Designing a minibinder for a metal-sensitive transcriptional regulator

The binder covers a largely helical surface at the C-terminal end of its target, a metal-sensitive transcriptional regulator from Pseudomonadota. Hydrophobic side chains run along this surface, with polar and charged ones among them, and the 93-residue minibinder meets it mainly through helices 1 and 4. All structures and binding outcomes here are computed, and none comes from an experiment.

Target sequence: MTDSSHSPAGCTACNDGTQPDDPTKDRQVVQPDKAALLNRLRRIEGQVGGIASMVRDDRYCVDILTQLSAVRSAIDAVSIQILNTHAQGCVRRAVQDNGGAESLDELMSVIRRMIR

Starting binder: SAAAARKAHHLRLQDHLKNLVLDLIREELPKRSPEVQKILREFKEVLENVNKGDPEDVKRALKDLAARFGAQGQPSWAILVKMFLMIHEAVNQ

In silico complex, binder last:
């Protein structure tokens, strides 16, 4: 085996092409800037790979921690972008009586977590 | 009337989000820097007076608050302000 792509998040369900029962798939949305979002995620993926190489090479721990901090900031930026888009959709639906107050409650719980 | 019912629906949404945000402000106010506290108190004042006075003044205040939260590195608060602004506009249109 030339490459073990044993990624923890979601990849177990994706690795053999069997994703019959991912319950979150029924809540699909159109991302307005999908290509830009995927490019940001691809860049983050590369940054994490670089950190793994630093660990493998016994690089100085402060340098590794600095790069981890940069990855956290990049993930936070992606999270805010997704949240902003989702919030606009939730409010639009609630105003048009599609989903009502429940969507606002769900959104508020996400925002509470992101603020803390 | 249908128009009256729709406005009542928008007012209920506004009141619902207002109360959720006021609870969050109360919880977070003591934890934030003095600069962020000032913006939070102004947001609280706008929320508490949202149905008083000129809707255009409220709209302008909300836009200012969103920008000021962003400038203080508080993008989640800025999103909340923008959500409230969208509902406020629906109430008054």
């Amino acid at each position: 085996m030339t490459d073990s792509s044993h990624s923890p998040a979601g990849c177990t369900a994706c690795n053999d092409g069997t994703q019959p029962d991912d319950p979150t798939k029924d809540r699909q949305v159109v991302q307005p800037d999908k290509a830009a979002l995927l490019n940001r995620l691809r860049r983050i993926e590369g940054q994490v790979g670089g950190i793994a190489s630093m660990v493998r090479d016994d690089r100085y721990c402060v340098d590794i921690l600095t790069q981890l901090s940069a990855v956290r900031s990049a993930i936070d930026a992606v999270s805010i972008q997704i949240l902003n888009t989702h919030a606009q959709g939730c409010v639009r639906r609630a105003v048009q009586d599609n989903g009502g107050a429940e969507s606002l409650d769900e959104l508020m719980s996400v925002i509470r977590r992101m603020i803390r | 009337s249908a128009a009256a019912a729709r406005k009542a629906h928008h007012l209920r949404l506004q009141d619902h989000l207002k109360n959720l945000v006021l609870d969050l402000i109360r919880e977070e106010l003591p934890k934030r820097s003095p600069e962020v506290q000032k913006i939070l108190r102004e947001f609280k004042e706008v929320l508490e007076n949202v149905n008083k006075g000129d809707p255009e003044d409220v709209k302008r205040a909300l836009k200012d608050l969103a920008a000021r939260f962003g400038a203080q590195g508080q993008p989640s608060w800025a999103i909340l302000v923008k959500m409230f602004l969208m509902i406020h506009e629906a109430v008054n249109q």

Every substitution is made in the binder. Each design is built from and compared with the reference, the best design so far, which at first is the starting binder.

Design 1. Problem: Ile87, on helix 4, rests against target Val91. True or false: changing isoleucine 87 to tryptophan would boost predicted affinity. Solution: False; predicted affinity goes down. The complex cannot be modelled reliably, so we can only suspect that the indole is too bulky here.

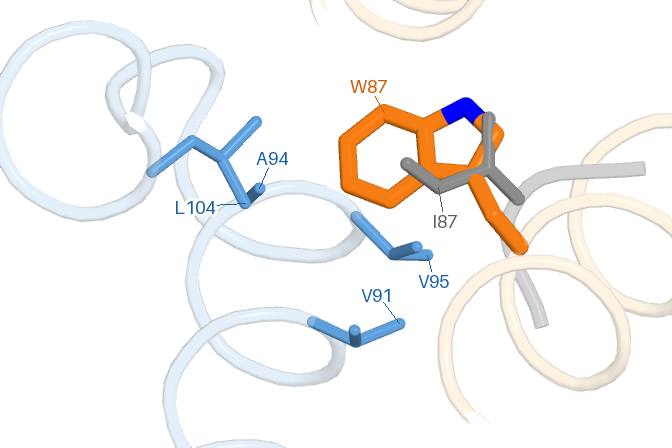
Isoleucine 87 (gray) to tryptophan (orange), with target Val91, Ala94, Val95 and Leu104 in blue. Only one of the repeated predictions is pictured each time, with dashes for its possible hydrogen bonds; the text counts only contacts that most of the models share.

Design 2. Problem: Ser76, early in helix 4, touches target Ile115. How would you describe the impact of serine 76 to asparagine on binding? Solution: Negative, the prediction says. No dependable bound arrangement emerges, leaving no contacts to explain why.

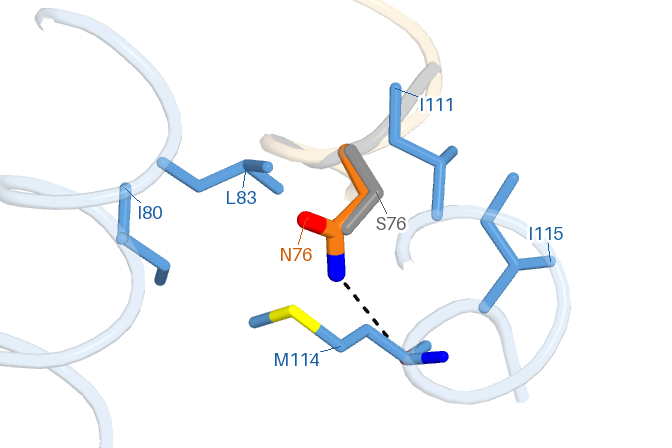
Serine 76 to asparagine, with target Ile80, Met114 and Ile115.

Design 3. Problem: Trp77, on helix 4, also lies against target Ile115. What would you expect tryptophan 77 to leucine to do to binding, if anything? Solution: Strengthen it greatly, by prediction, and this becomes the reference. Leu77 still meets Ile115. Binder Leu13 gains target Leu104, binder Arg32 reaches Ile115 as Ser76 leaves it, and binder Gln74 hydrogen-bonds to the backbone of target Arg116. In this sequence, the smaller side chain may let the helices settle differently.

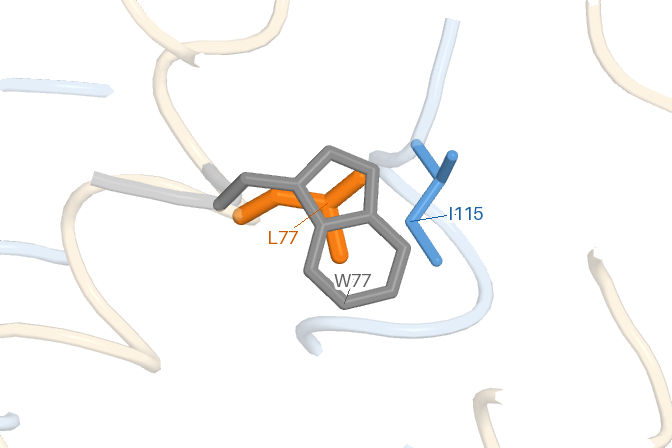
Tryptophan 77 to leucine, beside target Ile115.

Design 4. Problem: Glu28, on helix 1, touches target Ile115, while Lys82, on helix 4, has no lasting target contact. True or false: glutamate 28 to glutamine with lysine 82 to arginine would raise affinity. Solution: True, computed affinity goes up, and both substitutions enter the reference. Gln28 stays on Ile115 and Arg82 grazes target Asn84. Removing a charge beside a hydrophobic residue may help, but neither substitution can be credited alone.

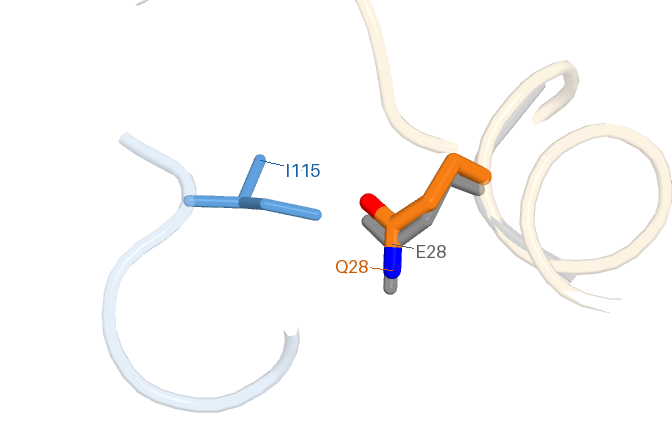
Glutamate 28 to glutamine, beside target Ile115.

Design 5. Problem: Return to binder Ile87, against target Val91. How would you describe the impact of isoleucine 87 to glutamate? Solution: Strongly negative for predicted binding. Glu87 only brushes target Val91 and Val95, and binder His9 and His10 lose hydrogen bonds to the backbone of target Asp97 and Val95. A carboxylate is probably costly to bury among valines.

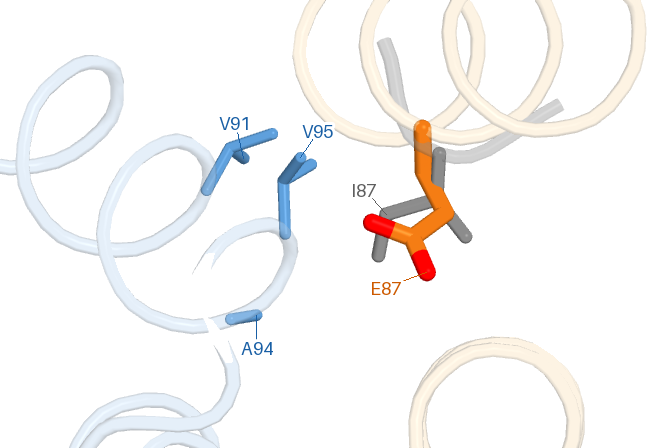
Isoleucine 87 to glutamate, with target Val91, Ala94 and Val95.

Design 6. Problem: On helix 1, His9 hydrogen-bonds to the backbone of target Ala94 and Asp97 and touches Asn98; His16 touches target Ala101 and bonds to Asp105. What would you expect from histidine 9 to phenylalanine with histidine 16 to arginine? Solution: Much weaker predicted binding. Neither new residue holds a contact, the binder shifts, and its Gln28 and Arg32 leave target Ile115. The lost hydrogen bonds plausibly matter, though the two substitutions cannot be separated here.

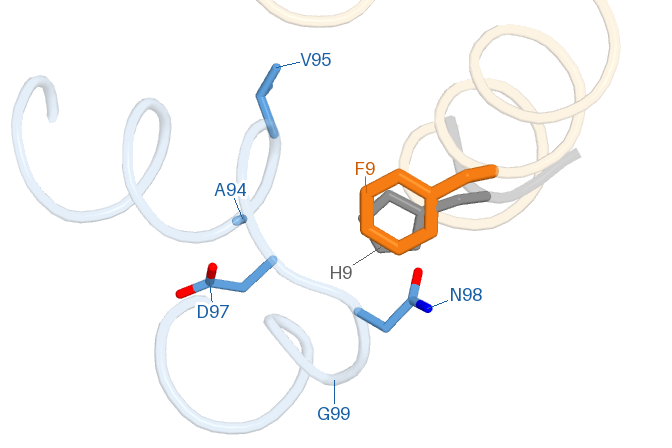
Histidine 9 to phenylalanine, with target Ala94, Asp97 and Asn98.

Design 7. Problem: Ala90, late in helix 4, sits on target Val95. True or false: alanine 90 to phenylalanine would boost affinity. Solution: False; modelled affinity stays about level, and the reference stands. Phe90 still meets Val95 and binder Met86 gains target Arg92, but binder His9 and His10 lose bonds to the backbone of target Asp97 and Val95. Gains and losses may cancel.

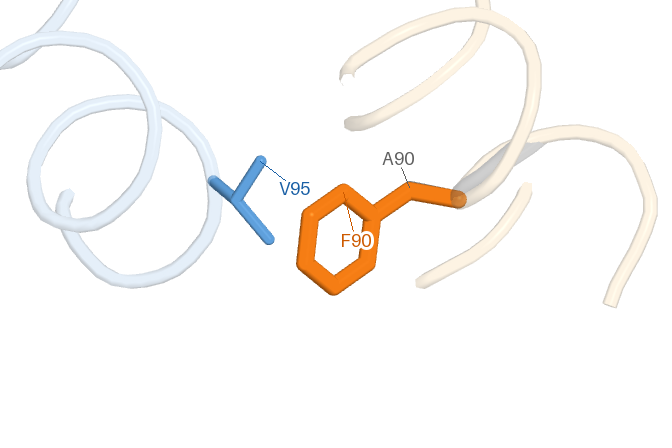
Alanine 90 to phenylalanine, beside target Val95.

Design 8. Problem: Binder His9 bonds to the backbone of target Ala94 and Asp97, where a helix gives way to a loop. How would you describe the impact of histidine 9 to tyrosine? Solution: Negative, as computed. Tyr9 keeps those bonds and adds packing against Asp97, but far away, binder Arg32 and Gln74 lose their packing with target Ile115 and Arg116. Perhaps the longer side chain nudges the whole binder.

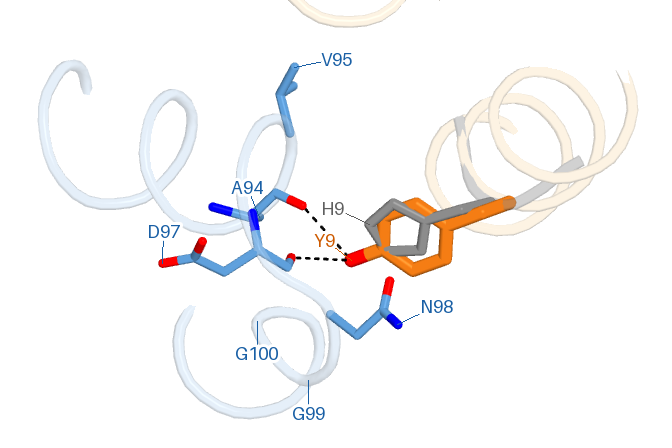
Histidine 9 to tyrosine, with target Ala94, Asp97 and Asn98.

Design 9. Problem: Binder Gln28 leans on target Ile115. What would you expect glutamine 28 to valine to do? Solution: Weaken predicted binding sharply. Val28 keeps the contact, and binder Arg32 and Ser76 add others with Ile115, but binder Leu20 loses target Leu104 and Asp105, and binder Leu24 loses Ile115. Valine, branched near the backbone and less suited to helices, may disturb how helix 1 lies.

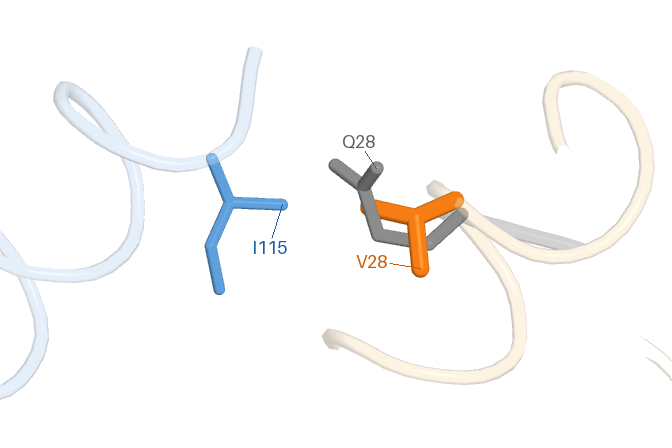
Glutamine 28 to valine beside target Ile115, with the old binder laid onto the new pose.

Design 10. Problem: Leu20, on helix 1, contacts target Leu104, Asp105 and Met108. True or false: leucine 20 to glutamine would raise affinity. Solution: True, predicted affinity goes up, and this becomes the reference. Gln20 hydrogen-bonds to Asp105 while staying against Met108, which binder Leu17 now reaches too, although some packing at the target's tip is lost. Glutamine seems to suit this boundary, offering an amide to the acid and methylenes to the methionine.

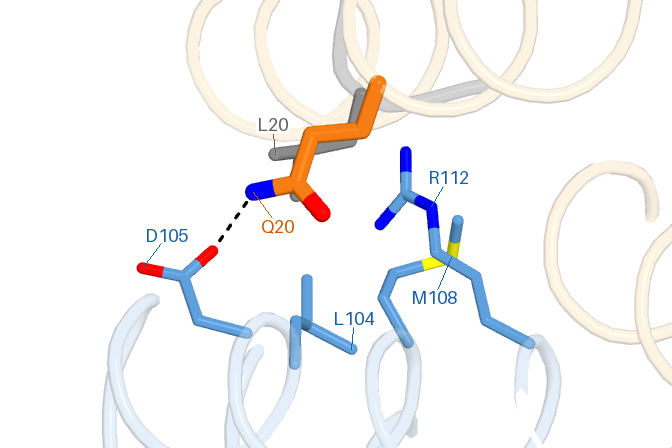
Leucine 20 to glutamine, with target Leu104, Asp105 and Met108.

Design 11. Problem: Binder Ser76 now touches target Met114 and bonds to its backbone. How would you describe the impact of serine 76 to asparagine in this setting? Solution: Strongly negative, by prediction. Asn76 keeps both interactions and adds target Ile115, which binder Gln28 loses. The contacts hardly explain so large a drop; an amide may sit poorly among hydrophobic neighbors.

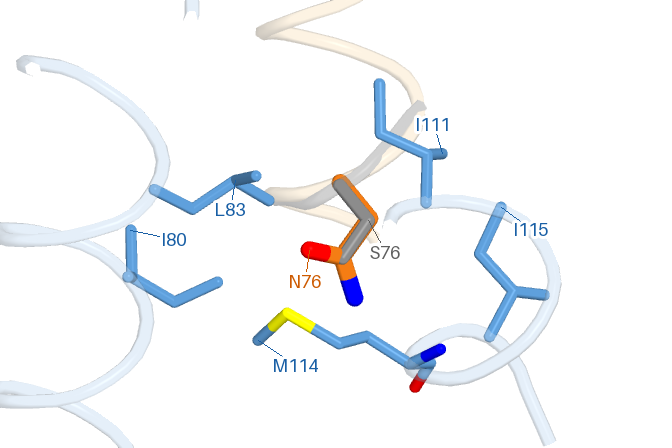
Serine 76 to asparagine, with target Ile111, Met114 and Ile115.

Design 12. Problem: Binder His16 hydrogen-bonds to target Asp105. What would histidine 16 to asparagine do, if anything? Solution: Next to nothing in predicted binding, so the reference stands. Asn16 makes no lasting contact; binder Leu17 leaves target Met108 while binder Arg32 regains target Ile115. The bond may be dispensable because Gln20 also serves Asp105.

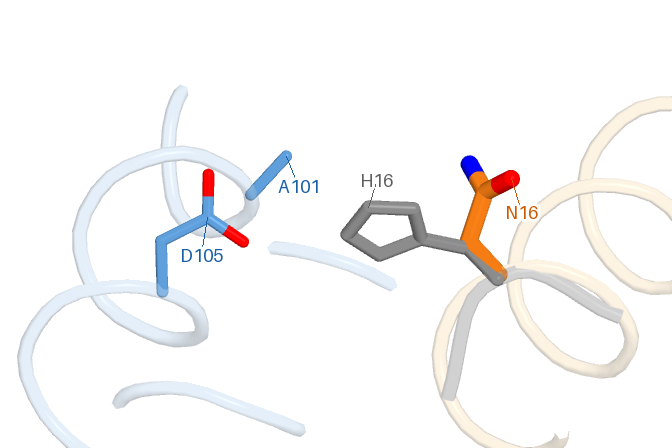
Histidine 16 to asparagine, with target Ala101 and Asp105.

Design 13. Problem: Leu80, on helix 4, lies against target Met108 and Ile111. True or false: leucine 80 to valine would boost affinity. Solution: False; computed affinity stays roughly level, and leucine is retained. Val80 reaches only Ile111, and binder Ser76 loses its packing with target Met114. A smaller hydrophobic residue apparently suffices.

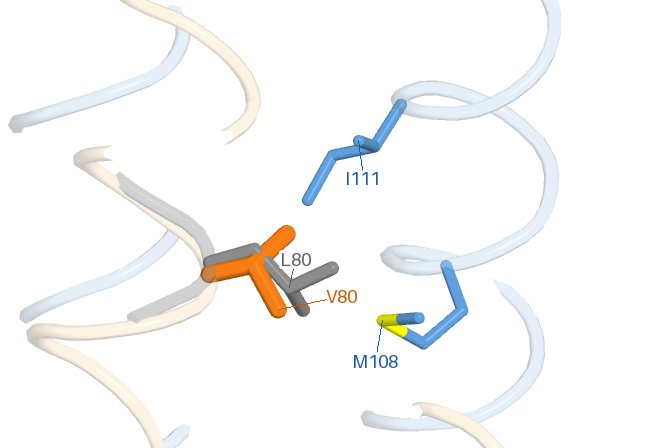
Leucine 80 to valine, with target Met108 and Ile111.

Design 14. Problem: Binder Leu77 touches target Ile115. How would you describe the impact of leucine 77 to tryptophan, which restores the starting residue? Solution: Negligible, as modelled, and leucine stays. Trp77 meets Ile115, and new hydrogen bonds form to target Arg112 and Ile115, while binder Leu24 and Ser76 lose packing. Leucine's large advantage in design 3 therefore seems to depend on the surrounding sequence, which has since changed.

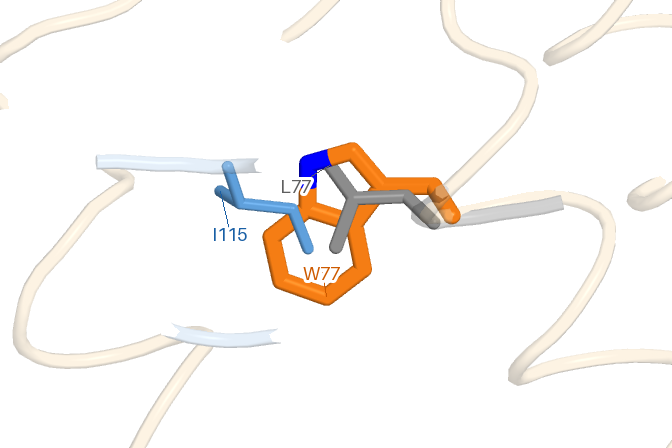
Leucine 77 to tryptophan, beside target Ile115.

Design 15. Problem: Arg32, in a binder loop, bonds to the backbone of target Arg116. What would you expect from arginine 32 to valine? Solution: Essentially no change in predicted binding, and the reference stands. Val32 skims target Ile115 and Arg116, and binder Gln74 now rests on Arg116. A bond to the chain's last residue, which is likely mobile, may be worth little.

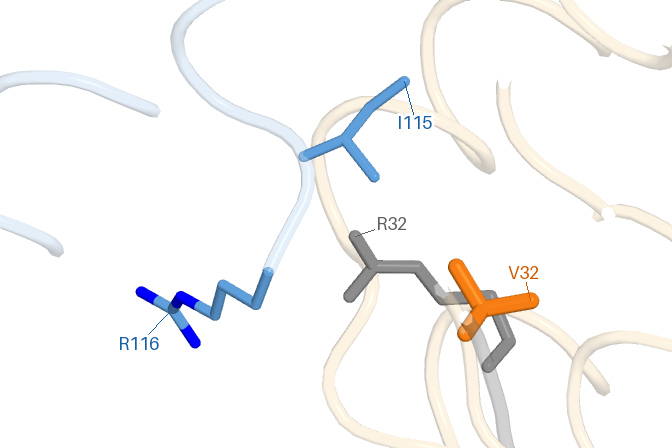
Arginine 32 to valine, with target Ile115 and Arg116.

Design 16. Problem: On helix 4, Pro75 touches target Ile80 and Ser76 bonds to target Met114. True or false: proline 75 to glycine with serine 76 to isoleucine would raise affinity. Solution: False; predicted affinity stays about level, and neither is kept. Gly75 scarcely reaches Ile80, while Ile76 gives up the bond and nestles among target Ile80, Leu83, Met114 and Ile115. That packing may offset the losses.

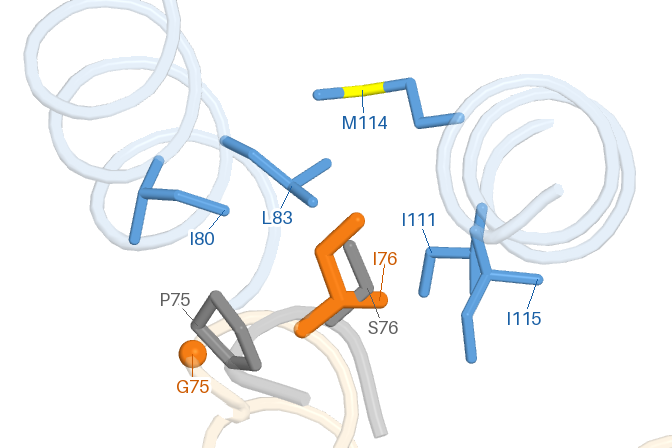
Proline 75 to glycine and serine 76 to isoleucine, with target Ile80, Leu83, Met114 and Ile115.

Design 17. Problem: Binder His9 bonds to the backbone of target Ala94 and touches Asp97; binder Leu77 meets target Ile115. How would you describe the impact of histidine 9 to phenylalanine with leucine 77 to tryptophan? Solution: Strongly negative, as computed. Phe9 touches target Asp97 and Asn98 without the hydrogen bond, and Trp77 stays on Ile115. Since tryptophan alone is neutral in design 14, the likely cause is phenylalanine, whose ring has no donor.

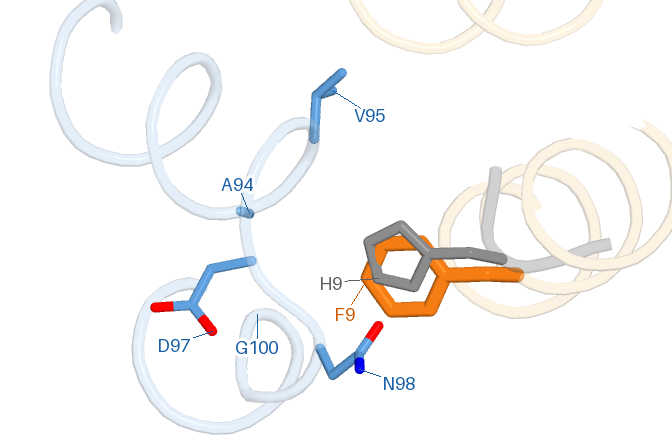
Histidine 9 to phenylalanine, with target Ala94, Asp97 and Asn98.

Design 18. Problem: Ile79, on helix 4, fits against target Leu83 and Asn84. What would you expect isoleucine 79 to methionine to do? Solution: Weaken predicted binding greatly. Met79 keeps both partners, but binder Ser76 and Leu80 lose packing with target Met114 and Ile111. The longer, flexible chain may unsettle its neighbors.

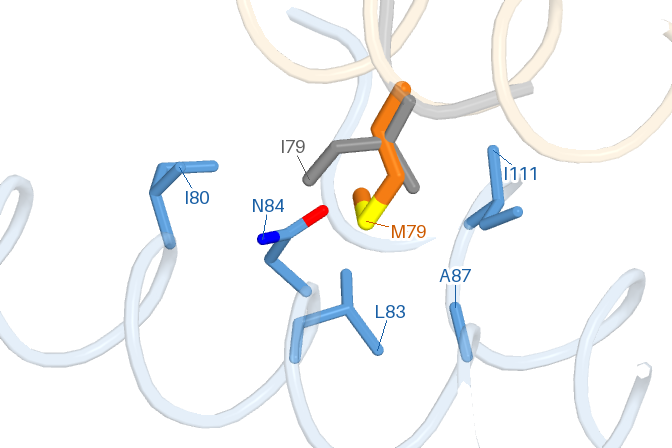
Isoleucine 79 to methionine, with target Leu83, Asn84 and Ile111.

Design 19. Problem: Take binder Ile79 again, against target Leu83 and Asn84. True or false: isoleucine 79 to leucine would boost affinity. Solution: False; modelled affinity goes down. Leu79 adds target Ala87 and binder Arg82 bonds to Asn84, yet binder Ser76 again loses packing with target Met114. Isoleucine's shape seems to matter beyond its hydrophobicity.

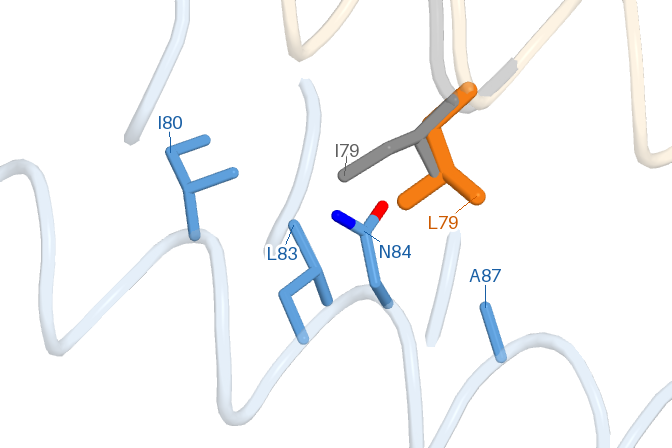
Isoleucine 79 to leucine, with target Leu83, Asn84 and Ala87.

The best overall is design 10, predicted to bind far better than the start. It carries leucine 20 to glutamine, glutamate 28 to glutamine, tryptophan 77 to leucine and lysine 82 to arginine.

Final binder: SAAAARKAHHLRLQDHLKNQVLDLIREQLPKRSPEVQKILREFKEVLENVNKGDPEDVKRALKDLAARFGAQGQPSLAILVRMFLMIHEAVNQ

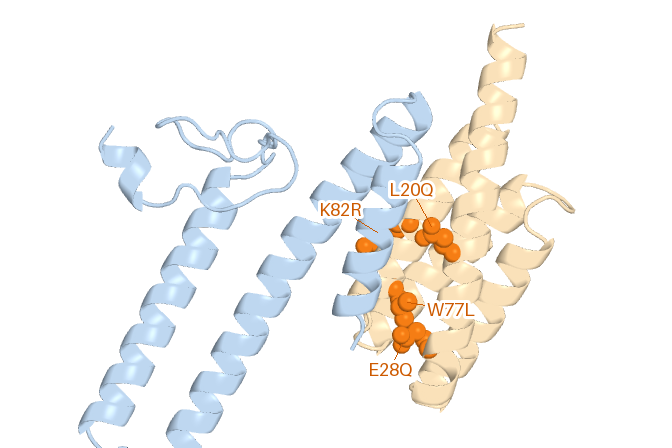
The final complex, with the target pale blue, the binder pale orange and side chains that differ from the start as orange spheres.

So what does this target want? The predictions favor a hydrophobic face on helix 4: isoleucine at 79 against target Leu83, and isoleucine at 87 against target Val91, which the untested binder Met83 and Met86 also cover. On helix 1 they favor polar residues: histidine at 9 for the backbone of target Ala94, glutamine at 20 between target Asp105 and Met108, and glutamine at 28, introduced together with Arg82, beside target Ile115. Leucine suits position 77, though its advantage depends on context, and binder positions 16, 32, 80 and 90 each tolerate a substitution without gain. The predictions argue against phenylalanine or tyrosine at 9, valine at 28, asparagine at 76, methionine or leucine at 79, and tryptophan or glutamate at 87.